The target is a heavy-metal-associated domain-containing protein from Streptosporangiaceae, possibly a single domain of it: MITSTYVVQGMNCQHCVNSITETVGELSGVTGVLVDLPTGTMNVTSPSPVDADTIRQAVEEAGFQVA

The starting antibody Fv, with its heavy chain (HC) and light chain (LC) each numbered sequentially: VH: EVQLVQSGAEVKKPGSSVKVSCKASGYTFTDHAMHWVRQAPGQGLEWIGEIDPENLLTNYNQKFKDRATLTVDKSTSTAYMELSSLRSEDTAVYYCAREFQEEDYYFAMDIWGQGTLVTVSS VL: DIQMTQSPSSVSASVGDRVTITCKASQGIRKHLAWYQQKPGKSPKLLIYAASILASGVPSRFSDSGSGTDFTLTISSLQPEDFATYFCQQFFNMSITFGGGTKVEIK

All structures and outcomes here come from computational prediction, and none has been measured.

## Mutant 1: HC E99N

Q: What happens when HC E99N replaces a glutamate in CDR-H3 with a shorter, neutral asparagine?

A: Predicted binding is weaker than for the starting design, which remains the running best. HC E99 only grazes target H15, and the asparagine makes no consistent contact with the target. So light a contact explains little, though the negative charge may suit the nearby histidine or help organize the loop.

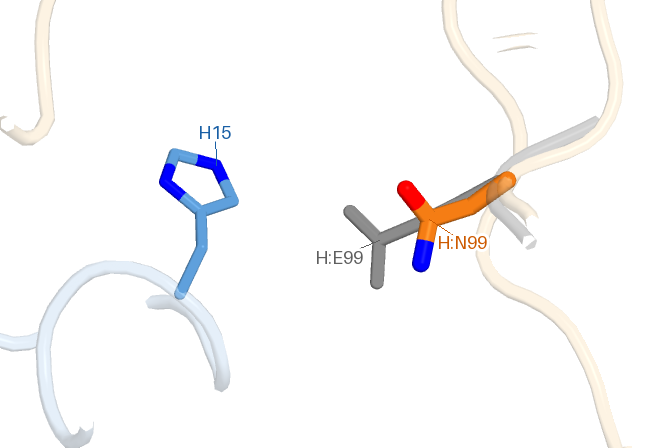
HC E99N near target H15, with the old side chain in gray, the new one in orange and the target in blue. Only one of the repeated predictions is pictured each time, with dashes for its possible hydrogen bonds; the text counts only contacts that most of the models share.

## Mutant 2: HC E50Y

Q: How does HC E50Y, an aromatic ring in place of an acid in CDR-H2, affect the complex?

A: It is predicted to destabilize the complex severely. HC E50 lies against target C13 and H15 and hydrogen bonds to the histidine. The tyrosine cannot be placed reliably, but its ring is plausibly too bulky here and a poor substitute for the carboxylate as a hydrogen bond acceptor.

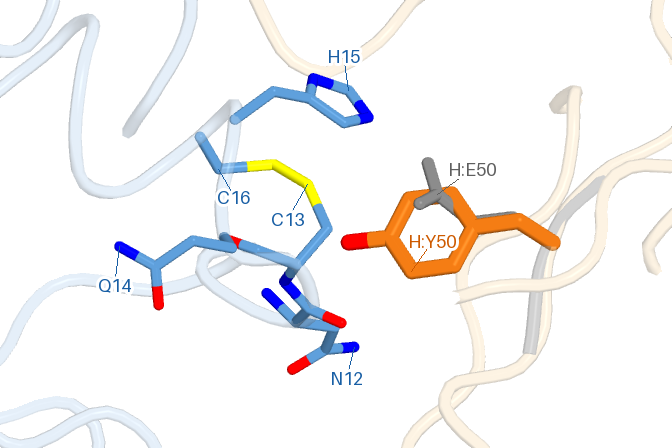
HC E50Y overlaid on the earlier design's pose, with target N12, C13, Q14, H15 and C16.

## Mutant 3: HC E99K

Q: What does reversing a CDR-H3 charge with HC E99K do?

A: This mutant is a far poorer predicted binder than the running best. The glutamate sits at the edge of target H15, while the lysine's position is uncertain. Since removing the charge costs something and reversing it costs more, this spot probably prefers an acid.

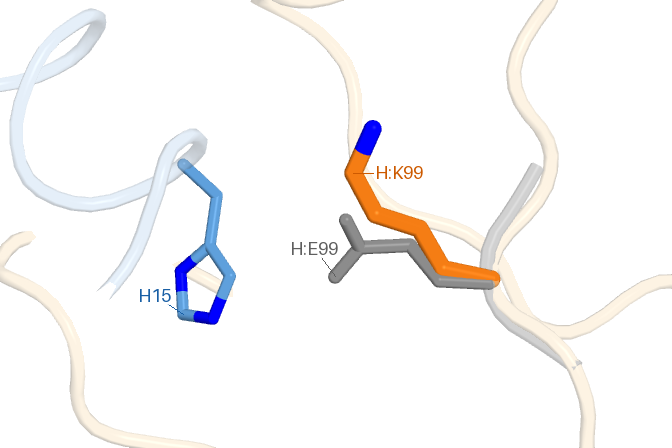
HC E99K overlaid on the earlier design's pose, near target H15.

## Mutant 4: HC T58H

Q: Does HC T58H, which puts a histidine in CDR-H2, change the prediction?

A: Predicted binding is essentially unchanged, and the running best keeps its threonine. Both residues hydrogen bond to target N12 through their backbone. A main-chain bond does not need a particular side chain, which likely explains the tolerance.

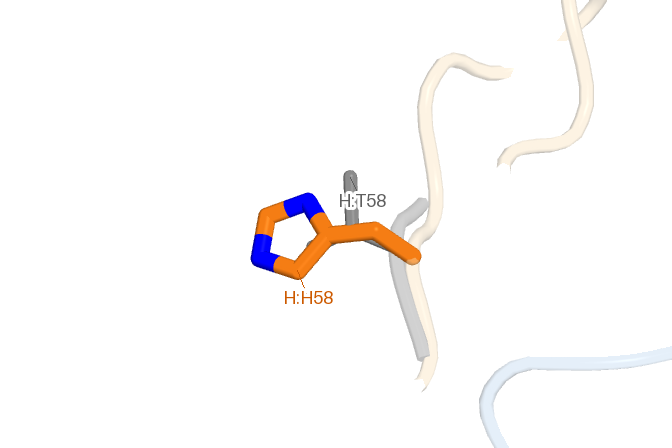
HC T58H, with no target residue near enough to be shown.

## Mutant 5: HC L57V

Q: What comes of shortening a hydrophobic CDR-H2 side chain with HC L57V?

A: The substitution is predicted to impair binding. HC L57 rests against target N12 and L37, whereas the valine has no dependable placement. Valine is shorter and branches closer to the backbone, so it may be unable to span those residues.

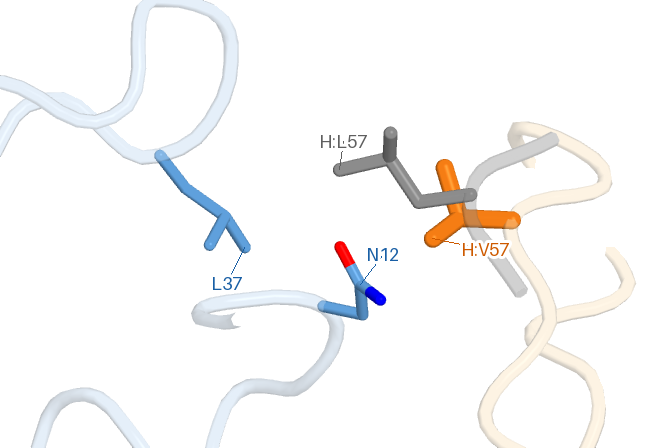
HC L57V beside target N12 and L37.

## Mutant 6: HC E50R

Q: How does the design respond to HC E50R, which trades an acid for a long, basic side chain?

A: Predicted binding is much weaker. The glutamate fits against target C13 and H15, but the modelling leaves the arginine's contacts unresolved. Arginine's side chain donates hydrogen bonds where glutamate's accepts them, so both its chemistry and its size may be at odds with target H15.

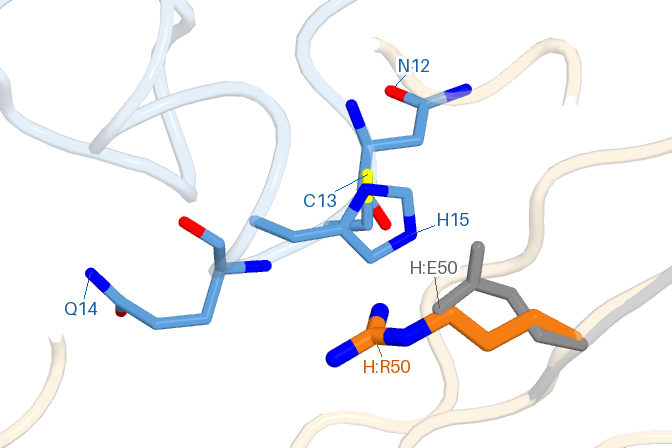
HC E50R overlaid on the earlier design's pose, with target N12, C13, Q14 and H15.

## Mutant 7: LC F91S

Q: What if LC F91S swaps a large ring in CDR-L3 for a small, polar serine?

A: The mutant is a better predicted binder and becomes the running best. LC F91 presses on target H15, while the serine only brushes H15 and S19. Next door, LC F92 now settles against target S19 and T23, and LC R30 gains a salt bridge to target E61.

Some packing is lost, between HC E50 and target H15 and between HC F107 and target Q14 and N18. One reading is that the ring crowds the histidine, and removing it lets the light chain sit more closely against the target's helices.

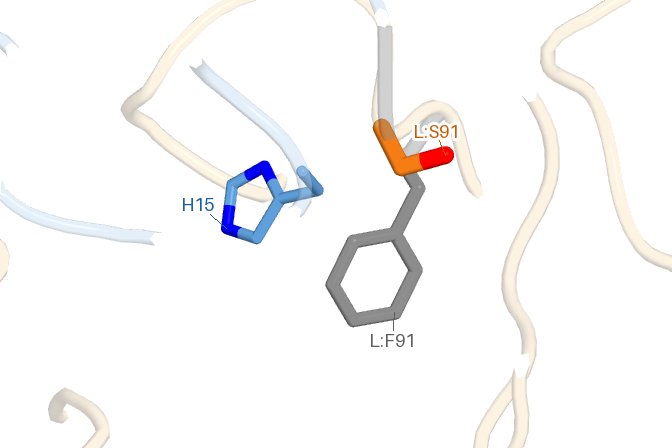
LC F91S beside target H15.

## Mutant 8: HC D104W

Q: What is the effect of HC D104W, a tryptophan in the middle of CDR-H3?

A: It is predicted to destabilize the complex relative to the running best. The backbone hydrogen bond to target N18 survives, and the tryptophan adds packing against target N18 and T21, but LC F92 loses its contact with target T23. Covering these polar residues with a large ring may bring too little to offset a disturbed fit elsewhere.

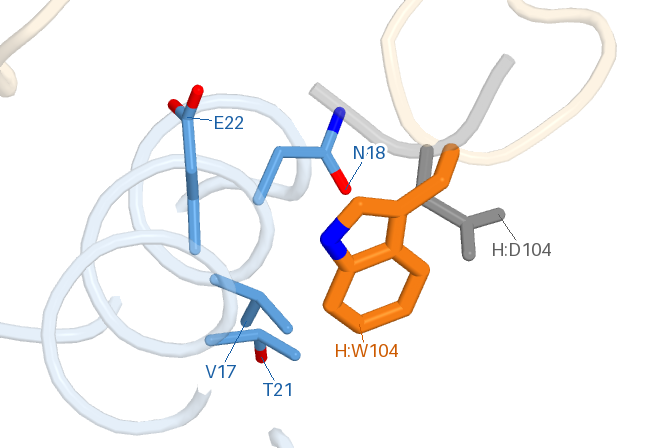
HC D104W with target V17, N18, T21 and E22.

## Mutant 9: LC H32Y

Q: How does exchanging one ring for another in CDR-L1, with LC H32Y, turn out?

A: The result is a poorer predicted binder. Like the histidine, the tyrosine touches and hydrogen bonds to target E22, and it also reaches target S19. However, LC R30 loses its salt bridge to target E61, and LC F92 comes away from target T23. The longer side chain may nudge its neighbors out of place.

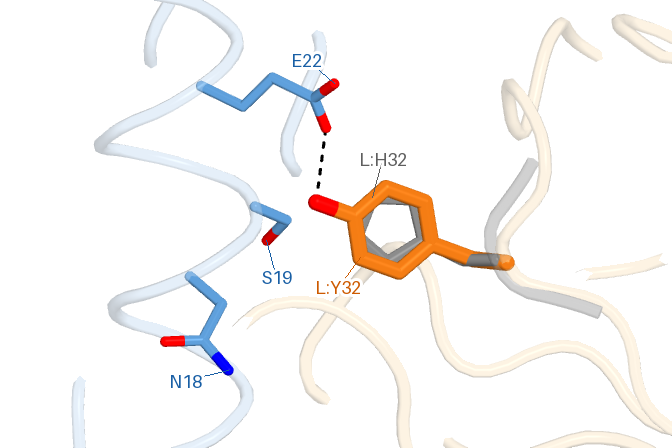
LC H32Y with target N18, S19 and E22.

## Mutant 10: LC N93G

Q: What follows when LC N93G removes a side chain from CDR-L3?

A: Predicted binding is stronger, and the substitution joins LC F91S in the running best. The asparagine has only glancing contacts with target H15, S19, A62 and G63, and the glycine keeps those with H15 and A62.

Elsewhere, contacts seen in the starting design return: LC Q27 hydrogen bonds to the backbone of target E61, and LC M94 meets target G10. Glycine's small size and backbone freedom probably help the loop follow the target's surface.

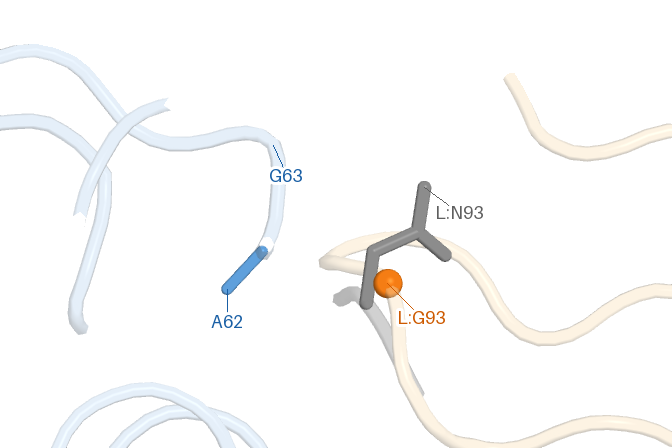
LC N93G beside target A62 and G63.

## Mutant 11: HC F107G

Q: How does the complex fare when HC F107G takes an aromatic ring out of CDR-H3?

A: The substitution is predicted to stabilize the complex and is carried forward in the running best. HC F107 leans on target H15, which the glycine hardly reaches. In its place, HC Y106 packs against target Q14 and H15, and HC E50 regains its packing on H15, although HC Q101 no longer rests on target Q14. As at LC position 91, removing a ring beside the histidine seems to let other residues fit better.

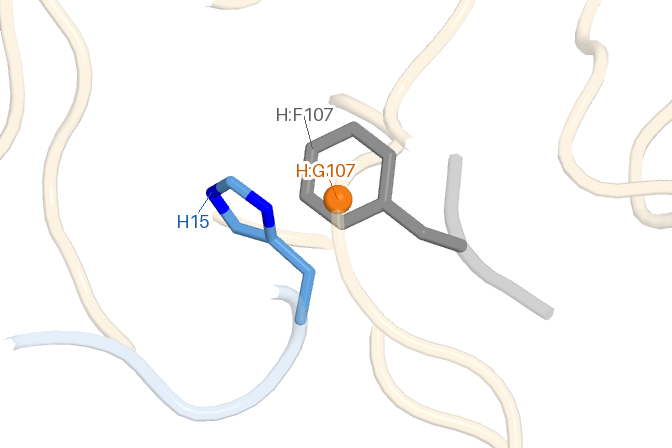
HC F107G beside target H15.

## Mutant 12: LC F92I

Q: What does LC F92I, a branched aliphatic side chain in place of a CDR-L3 ring, do?

A: It is predicted to impair binding sharply. In the running best, LC F92 lies across target S19, T23, E61 and A62, and its backbone hydrogen bonds to S19. No trustworthy arrangement emerges for isoleucine, which may lack the broad, flat face needed to bridge these helical stretches.

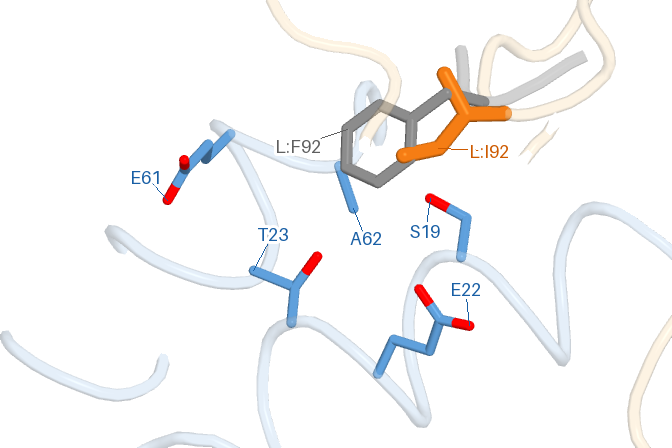
LC F92I with target S19, E22, T23, E61 and A62.

## Mutant 13: HC N59S

Q: Does a smaller polar residue in CDR-H2, from HC N59S, make a difference?

A: Predicted binding stays about level, so the running best keeps its asparagine. HC N59 skims target N12, C13, H15 and C16, and the serine skims only N12 and C13. LC F92 also loses its packing on target E61. These contacts appear to contribute little on their own.

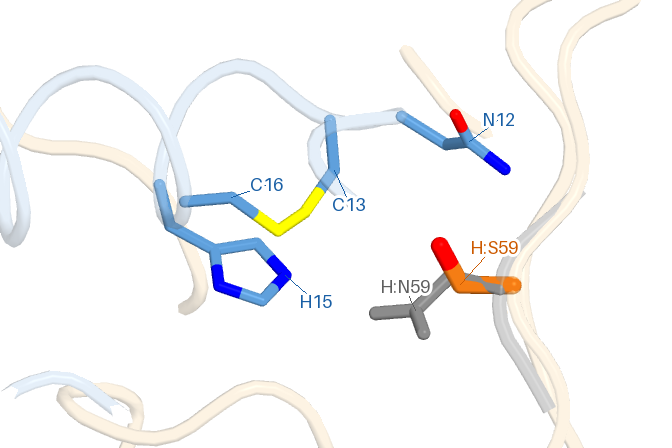
HC N59S with target N12, C13, H15 and C16.

## Mutant 14: LC F92N

Q: What happens when LC F92N puts a polar amide in CDR-L3?

A: Predicted binding is far weaker than for the running best. The phenylalanine covers target S19, T23, E61 and A62, while the asparagine cannot be positioned with confidence. Asparagine could in principle make the same backbone hydrogen bond to S19, so the loss more likely reflects the missing ring.

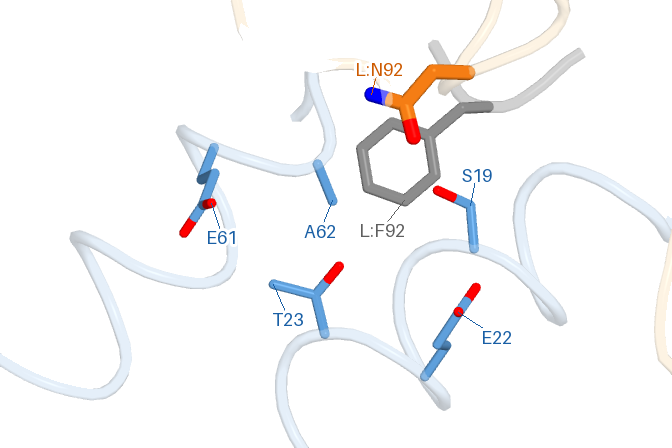
LC F92N with target S19, E22, T23, E61 and A62.

## Mutant 15: LC F92L

Q: How does LC F92L, which keeps the position hydrophobic, compare with the running best?

A: It is a much poorer predicted binder. Leucine still rests on target S19 but gives up the backbone hydrogen bond and the packing on target T23, E61 and A62. LC R30 also trades its salt bridge with target E61 for one with E22. Taken with isoleucine and asparagine, this suggests that the ring's size and shape matter beyond hydrophobicity alone.

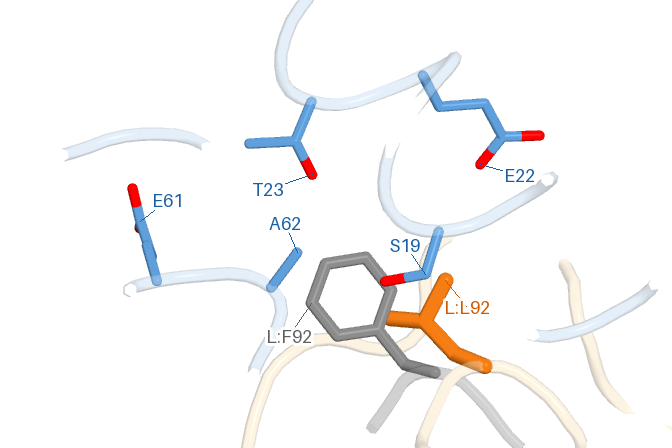
LC F92L with target S19, E22, T23, E61 and A62.

## Mutant 16: HC E50M

Q: What about HC E50M, which replaces the CDR-H2 acid with a nonpolar side chain of similar size?

A: The substitution is predicted to destabilize the complex greatly. Methionine still touches target H15 but loses the hydrogen bond to it and the contact with target C13. Packing also falls away between LC R30 and target E22, and between LC F92 and target T23 and E61. Bulk alone is unlikely to explain this result, so the missing carboxylate is the probable common cause for tyrosine, arginine and methionine.

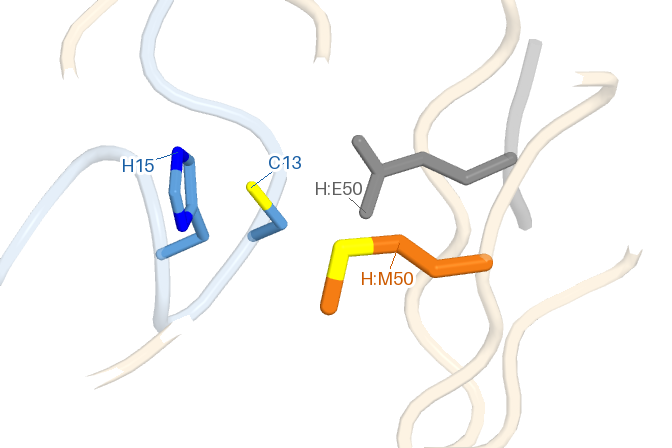
HC E50M beside target C13 and H15.

## The final design

The best design overall carries LC F91S/N93G and HC F107G. It is a far better predicted binder than the starting design, and its interface is modelled with confidence.

Its sequence is: VH: EVQLVQSGAEVKKPGSSVKVSCKASGYTFTDHAMHWVRQAPGQGLEWIGEIDPENLLTNYNQKFKDRATLTVDKSTSTAYMELSSLRSEDTAVYYCAREFQEEDYYGAMDIWGQGTLVTVSS VL: DIQMTQSPSSVSASVGDRVTITCKASQGIRKHLAWYQQKPGKSPKLLIYAASILASGVPSRFSDSGSGTDFTLTISSLQPEDFATYFCQQSFGMSITFGGGTKVEIK

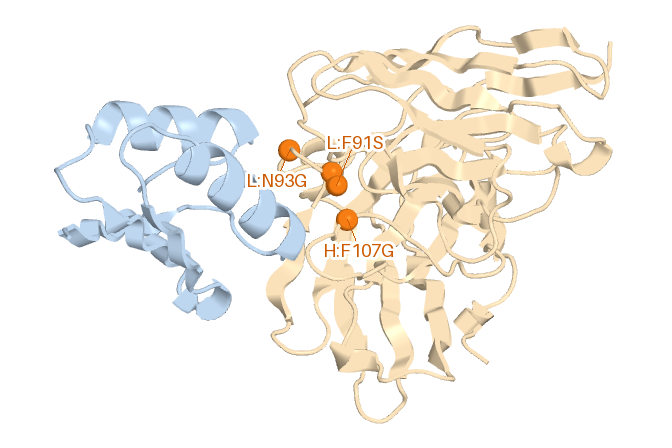
The whole final complex, with the target in pale blue, the binder in pale orange and the side chains that differ from the start (LC F91S/N93G and HC F107G) as orange spheres.

## What this target wants from a binder

The predictions favor an acid at HC position 50 to hydrogen bond with target H15, and a phenylalanine at LC position 92 to span target S19, T23, E61 and A62. Every replacement tried at either position weakens predicted binding greatly. They also favor glutamate at HC 99 near target H15, leucine at HC 57 against target N12 and L37, and histidine over tyrosine at LC 32 facing target E22.

Around these, the final model has the basic LC R30 paired with target E26 and E61, the hydrophobic LC M94 on target G10 and F64, and HC Y106 and LC I96 against target H15. HC T58 and HC D104 hydrogen bond through their backbones to target N12 and N18, respectively.

Small residues are preferred at LC 91, LC 93 and HC 107, apparently because they give their neighbors room to fit, while HC 58 and HC 59 tolerate the substitutions tried. The predictions argue against positive charge at HC 50 or HC 99, against crowding target H15 with rings at LC 91 or HC 107, and against extra bulk at HC 104 or LC 32, where new local contacts come with the loss of others.